# Designing a nanobody against a DUF1828 protein

The target is a bacterial DUF1828 domain-containing protein, or possibly one domain of it: MNANIRNRLNIEIKKAYYVFTRYKSPCTFAILYHEEELHVAKLGEFVRISDHLLKVDDNHYFINFAFTEQNGAFKASQNLILYLDKHFNNRTSCIAVDTFDSTHSSTIVINRLMQILQEIKKDPYSRIEDENILNGLV

The starting binder is a 115-residue nanobody: QVQLQESGGGLVQPGGSLRLSCAASGSISDVYYVGWYRQPPGKQREWVATIRRDGRLRYADSVKGRFAISRDNAKNTVYLQMNDLKPEDTAVYYCNARQGGRQSWGQGTQVTVSS

Predicted complex (target, then binder):
Amino acid sequence: MNANIRNRLNIEIKKAYYVFTRYKSPCTFAILYHEEELHVAKLGEFVRISDHLLKVDDNHYFINFAFTEQNGAFKASQNLILYLDKHFNNRTSCIAVDTFDSTHSSTIVINRLMQILQEIKKDPYSRIEDENILNGLV
Amino acid sequence: QVQLQESGGGLVQPGGSLRLSCAASGSISDVYYVGWYRQPPGKQREWVATIRRDGRLRYADSVKGRFAISRDNAKNTVYLQMNDLKPEDTAVYYCNARQGGRQSWGQGTQVTVSS
């Protein structure tokens, strides 16, 4: 991950923490994996206007589900995967969702989300999971 | 969404054994993984063990080598075999089934390890 993308991710996460601290507005962070290259303009058609997208690389997008608690983020993720499956006529997407904790650095948030994705990919029967899949890992 | 019922708790002496059962009312194959959790007196609930749909097992460090999680798909039941029990294993034990954002908790079964 290059320094420009890391800086943009840090800014997005810090902004979300400020909004939460100031207004108690919930949000949920996620990373989408998609096997084929996915352009941000196309992805934007499948998410809400309030959602913030940041391309991490050709196969990964950071998503801030603004004004959304974790249960709502799971539902939004389910809808997103449905749209992507239909659009690409395949089943190659998965999404890691992280329980919001404003005490975590952006590095911790991104590393946890990537670890969750790695665990989903081992058996992608379920394509959306949170950090509970990491129980028993160091 | 499955409904879960734990059983098999009780009073046991240190060094003893118990086998907990988690019976599901729906198909256990509709869930991605099943876990056991416990809540010791005056403490927060903590993770104990997980069995994933593909058969992978994981354990908390405090129970490794003493506890074994298993699944019987024909009986639609997940088990926790607890051996070499210690007083610190005293807790209410819960099973939890997860699939994406959907989860189910049982009502719990009390395990008390005392002289």

The starting site spans the target's Glu119 to Leu137. It offers acidic side chains (Glu119, Asp123, Glu129), nonpolar surface (Tyr125, Ile133, Leu137) and hydrogen-bonding groups around Asn135. All three of the binder's CDR loops touch it, as do the framework residues Tyr37 and Trp47.

All structures and effects on binding here are computed, not measured. Residues are numbered sequentially along each chain, without an antibody numbering scheme, and every mutation is in the binder.

## 1. Position 53

Tyrosine in place of Arg53, in CDR2, is predicted to impair binding severely. The arginine forms a salt bridge with the target's Asp123 and rests against its Tyr125. A neutral ring cannot supply that charge pairing, which may explain the loss, though the variant has no reliable pose to inspect.

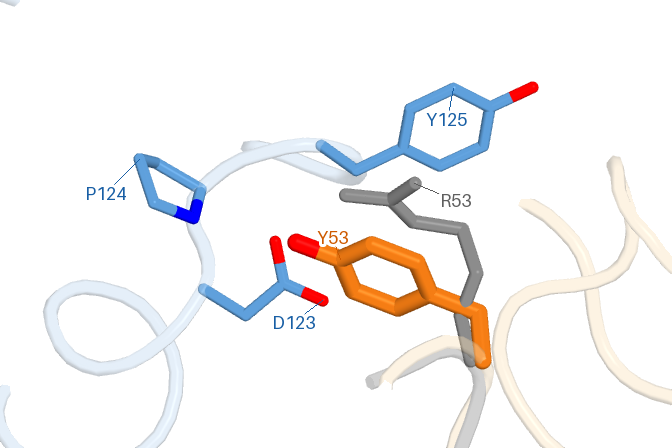
Tyrosine (orange) in place of Arg53 (gray), overlaid on the earlier pose, with the target's Asp123, Pro124 and Tyr125 in blue. Only one of the repeated predictions is pictured each time, with dashes for its possible hydrogen bonds; the text follows the consensus of the predictions, so the two can differ.

## 2. Position 103

With asparagine in place of Gln103, in CDR3, the variant is a much poorer predicted binder. The glutamine has no steady contact with the target, and asparagine merely shortens it by one carbon. The pose becomes uncertain, and the contacts do not explain why.

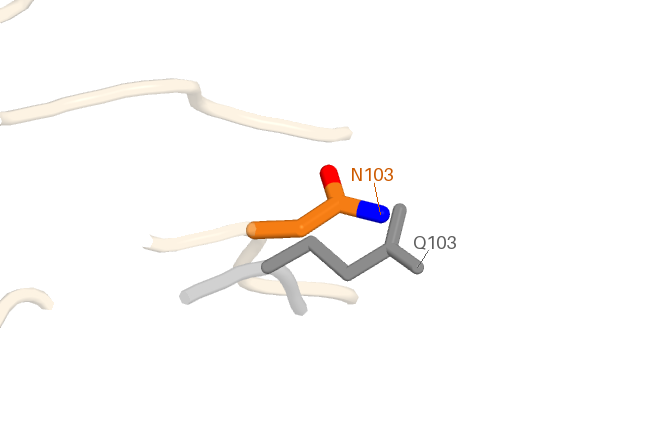
Asparagine in place of Gln103, with no target residue near enough to draw.

## 3. Positions 52 and 56

Lysine replaces Arg52 and tryptophan replaces Arg56, and the modelled interface deteriorates sharply. Both CDR2 arginines form salt bridges with the target's Glu119, and Arg52 also hydrogen-bonds to its backbone. Lysine keeps the charge with fewer hydrogen-bond donors, while tryptophan drops it. Either could matter, and no dependable pose emerges.

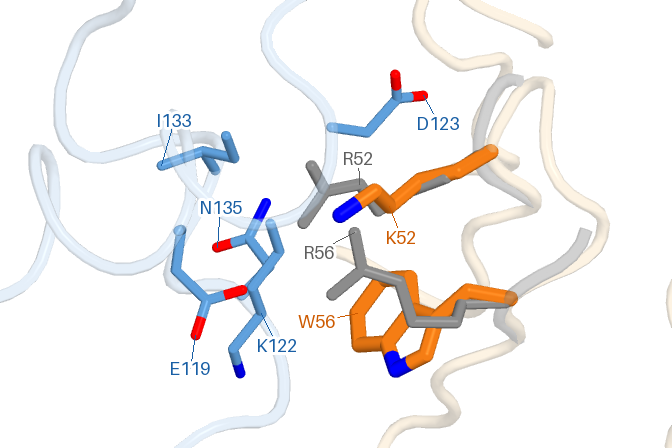
Lysine at 52 and tryptophan at 56, overlaid on the earlier pose near the target's Glu119, Lys122 and Ile133.

## 4. Positions 29 and 101

Glycine in place of Ser29 in CDR1, with lysine in place of Gly101 in CDR3, is predicted to diminish binding greatly. The original residues only graze the target, at Tyr125 and Phe74 respectively. Adding or removing glycine can alter a loop's flexibility, but with the pose unresolved, that explanation is speculative.

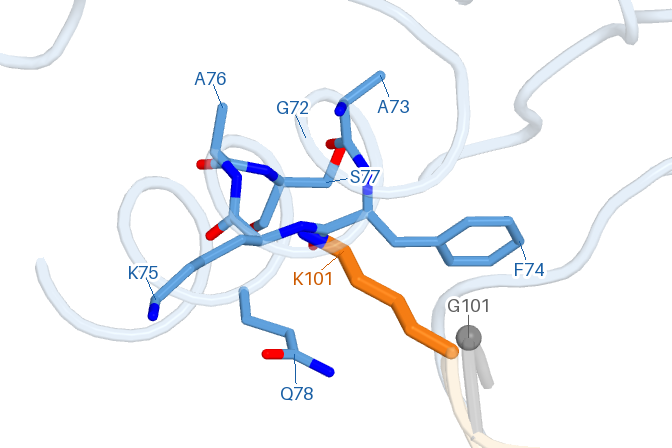
Lysine in place of Gly101, overlaid on the earlier pose near the target's Phe74, Lys75 and Gln78.

## 5. Position 33

Histidine in place of Tyr33, in CDR1, makes a poorer predicted binder. The tyrosine lies against the target's Ile133. A smaller, more polar ring may cover that nonpolar side chain less well, although the new contacts cannot be trusted.

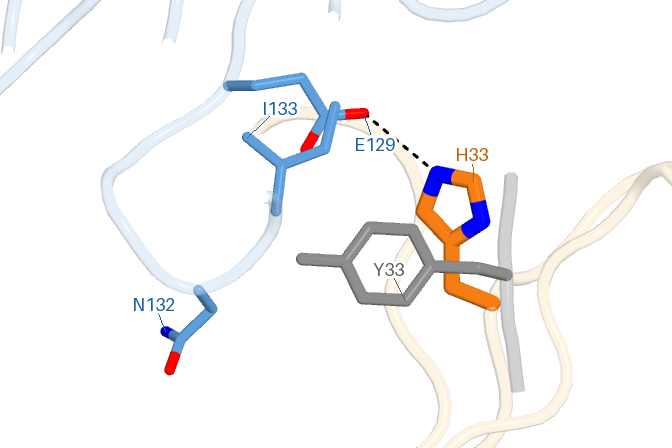
Histidine in place of Tyr33, beside the target's Glu129, Asn132 and Ile133.

## 6. Positions 29 and 33

The modelled interface deteriorates badly with tryptophan in place of Ser29 and lysine in place of Tyr33. This adds bulk at the edge of the site and again removes the ring that meets the target's Ile133. The variant finds no clear pose, and the two effects cannot be separated.

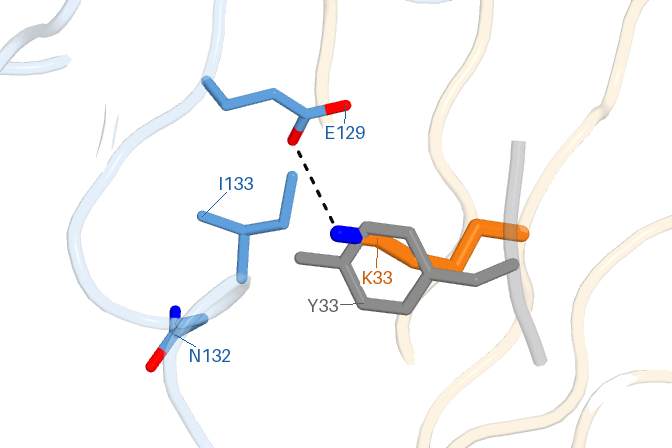
Lysine in place of Tyr33, near the target's Glu129, Asn132 and Ile133.

## 7. Positions 32 and 58

Leucine in place of Tyr32 and aspartate in place of Arg58 are together predicted to impair binding heavily. In CDR1, Tyr32 hydrogen-bonds to the backbone of the target's Asp123 and touches its Tyr125, Ser126, Glu129 and Ile133. In CDR2, Arg58 pairs with the target's Glu119 and hydrogen-bonds to the backbone at Ile133 and Asn135. Leucine lacks the hydroxyl and aspartate reverses the charge, so both plausibly contribute, though the resulting pose is uncertain.

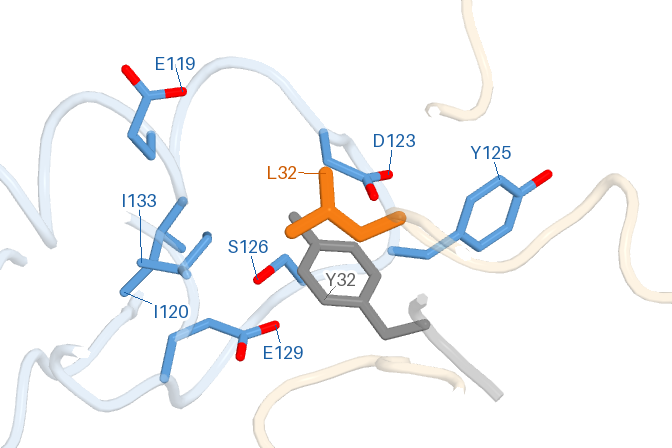
Leucine in place of Tyr32, among the target's Asp123, Tyr125, Ser126, Glu129 and Ile133.

## 8. Positions 53 and 98

Tyrosine in place of Arg53, now with histidine in place of Arg98 in CDR3, gives a poorer predicted binder. The charge facing the target's Asp123 is again removed, along with an arginine that touches its Asn132. The decline is milder than with Tyr53 alone, but no trustworthy pose shows why.

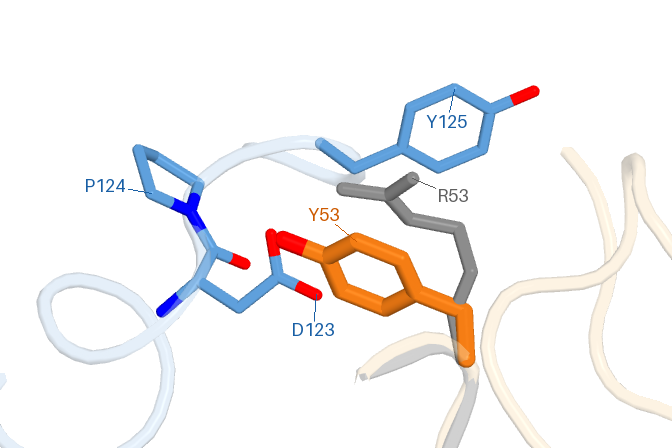
Tyrosine in place of Arg53, overlaid on the earlier pose beside the target's Asp123 and Tyr125.

## 9. Position 98

Serine in place of Arg98 is predicted to diminish binding sharply. The arginine's only steady contact is with the target's Asn132, but the acidic Glu129 and Asp130 lie nearby. Serine's lack of reach and charge may therefore matter, although the variant cannot be placed reliably.

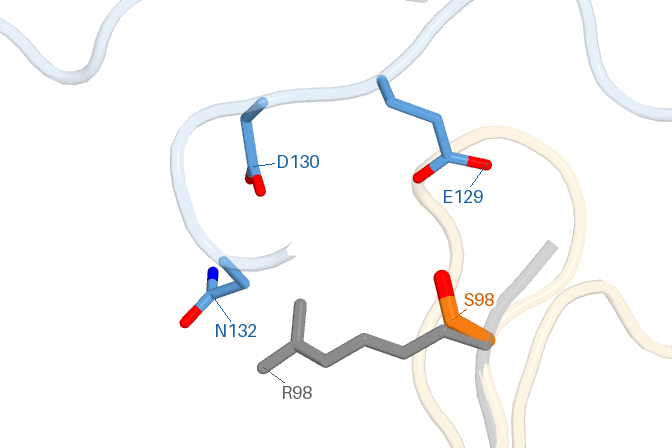
Serine in place of Arg98, overlaid on the earlier pose near the target's Glu129, Asp130 and Asn132.

## 10. Positions 29 and 56

With glutamate in place of Ser29 and histidine in place of Arg56, the variant is a far poorer predicted binder. Arg56 pairs with the target's Glu119, despite sitting near its like-charged Lys122. Mostly neutral histidine would weaken that pairing, while glutamate brings negative charge toward an acidic site. The pose is too uncertain to test either idea.

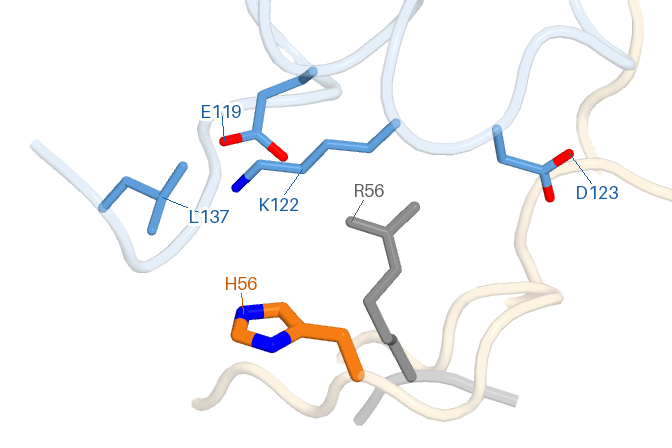
Histidine in place of Arg56, near the target's Glu119, Lys122 and Asp123.

## 11. Positions 53 and 58

Tryptophan replaces Arg53 and tyrosine replaces Arg58, and the modelled interface deteriorates steeply. Neither ring can reproduce the arginines' salt bridges to the target's Asp123 and Glu119, a plausible cause even though no firm pose emerges. The starting sequence remains the best design so far.

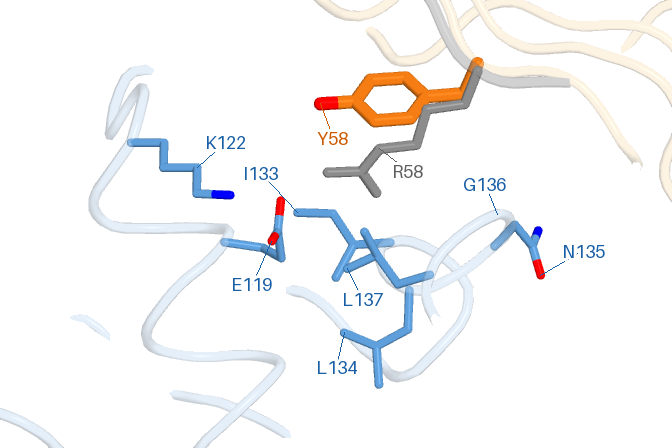
Tyrosine in place of Arg58, overlaid on the earlier pose near the target's Glu119, Ile133, Asn135 and Leu137.

## 12. Position 103

Arginine in place of Gln103 is predicted to improve binding. Where glutamine had no steady partner, arginine forms salt bridges with the target's Asp130 and Glu131 and a hydrogen bond to its Thr99, while its backbone bonds to the target's Asn71. Length and positive charge, which asparagine could not offer, probably suit this acidic pair.

The pose also shifts. The binder's Tyr32 leaves the target's Asp123 and Tyr125 for Phe74, and the binder's Tyr33 gains a hydrogen bond to Asp130. This variant becomes the best design so far, and Arg103 is carried forward.

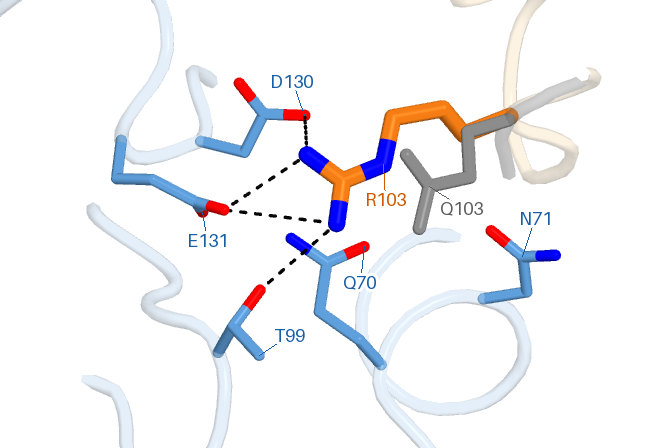
Arginine in place of Gln103, with the old binder overlaid on the new pose, near the target's Asn71, Thr99, Asp130 and Glu131.

## 13. Positions 98 and 103

Tyrosine in place of Arg98, with asparagine in place of Arg103, is predicted to impair binding greatly. In the shifted pose, Arg98 hydrogen-bonds to the target's Gln70 and Asn71, lies against Phe74 and forms a salt bridge with Asp130. The mutations thus remove both positive partners of Asp130. That is a likely reason, though the variant's own pose is unresolved.

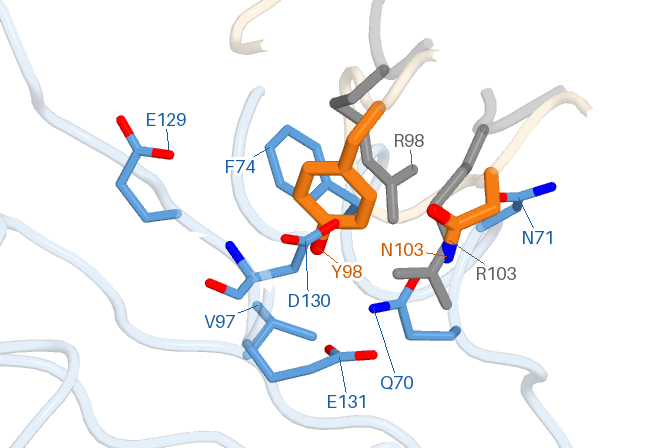
Tyrosine at 98 and asparagine at 103, overlaid on the earlier pose near the target's Gln70, Asn71, Phe74, Asp130 and Glu131.

## 14. Positions 33 and 52

Phenylalanine in place of Tyr33 and tyrosine in place of Arg52 yield a much poorer predicted binder. Phe33 still touches the target's Asp130 and Asn132 but has no hydroxyl to bond with Asp130. Tyr52 still meets the target's Ile133 and bonds to the Asn132 backbone, but loses arginine's salt bridge to Glu129.

The binder's Thr50, Gly101 and Arg103 also lose hydrogen bonds, to the target's Asn132, Gln78 and Thr99 respectively. Preserved packing apparently cannot make up for these polar losses.

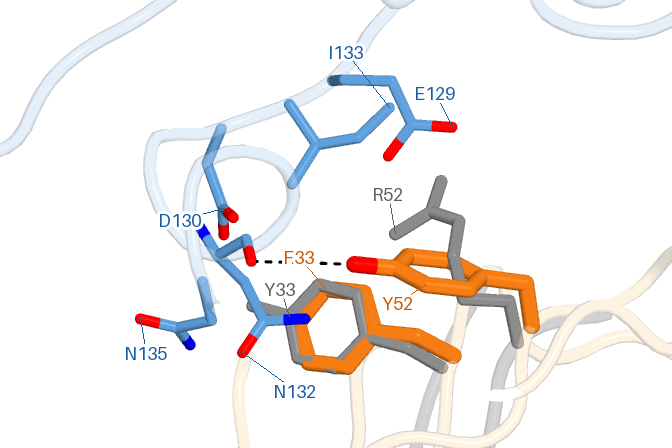
Phenylalanine at 33 and tyrosine at 52, beside the target's Glu129, Asp130, Asn132 and Ile133.

## 15. Positions 101 and 102

With serine in place of Gly101 and alanine in place of Arg102, the modelled interface improves. The backbone of Gly101 hydrogen-bonds to the target's Gln78, whereas Ser101 rests against its Lys75, and the binder's Gly100 now bonds to Gln78. Position 102 only brushes the target's Asn71, before and after. Small side chains may help CDR3 settle here, but neither mutation can be credited alone. Both are kept.

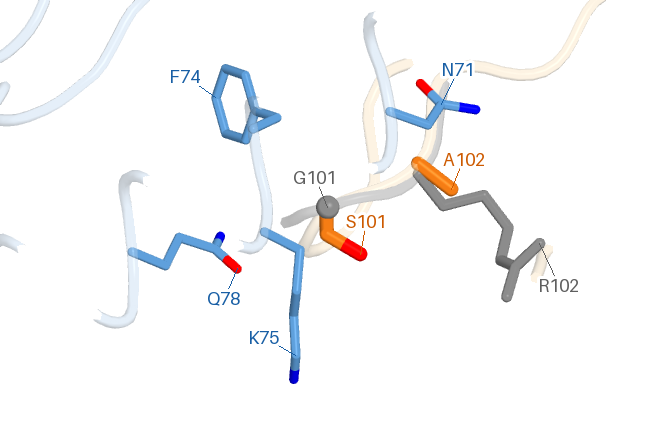
Serine at 101 and alanine at 102, near the target's Asn71, Phe74, Lys75 and Gln78.

## What the predictions favor

The best design overall carries Ser101, Ala102 and Arg103: QVQLQESGGGLVQPGGSLRLSCAASGSISDVYYVGWYRQPPGKQREWVATIRRDGRLRYADSVKGRFAISRDNAKNTVYLQMNDLKPEDTAVYYCNARQGSARSWGQGTQVTVSS

It is a far better predicted binder than the start, although its modelled interface is only moderately certain.

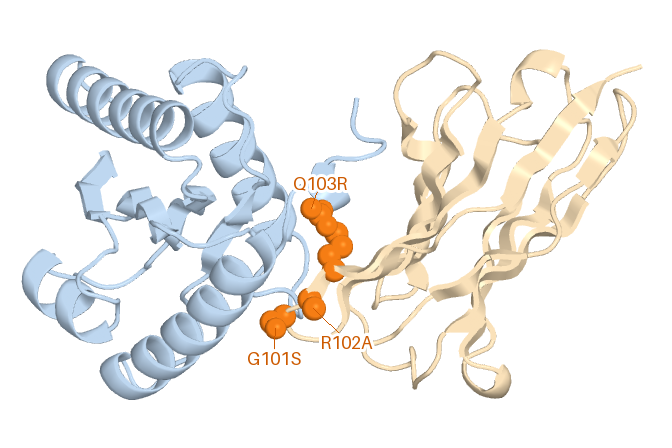
The final complex, with the target pale blue, the binder pale orange and the side chains that differ from the start as orange spheres.

The predictions favor long, positive side chains facing the target's acidic stretch: the binder's Arg52 at Glu129, Arg98 at Asp130, and Arg103 at Asp130 and Glu131. They also favor keeping the binder's Tyr33, whose hydroxyl reaches Asp130, and Tyr32, whose ring meets the target's Phe74. The binder's Tyr37, Trp47 and Arg58 hold the target's Asn135 to Leu137 segment through hydrogen bonds and packing, while Thr50 bonds to Asn132. Small residues at binder positions 100 to 102 appear to suit the target's helical surface around Lys75 and Gln78.

The main changes to avoid are trading interface arginines for aromatic, short or acidic residues, and removing the CDR1 tyrosines, though much of that evidence comes from paired mutations with uncertain poses. Arginine is not needed everywhere: at position 102, where it has no real partner, it gives way to alanine in the best predicted binder.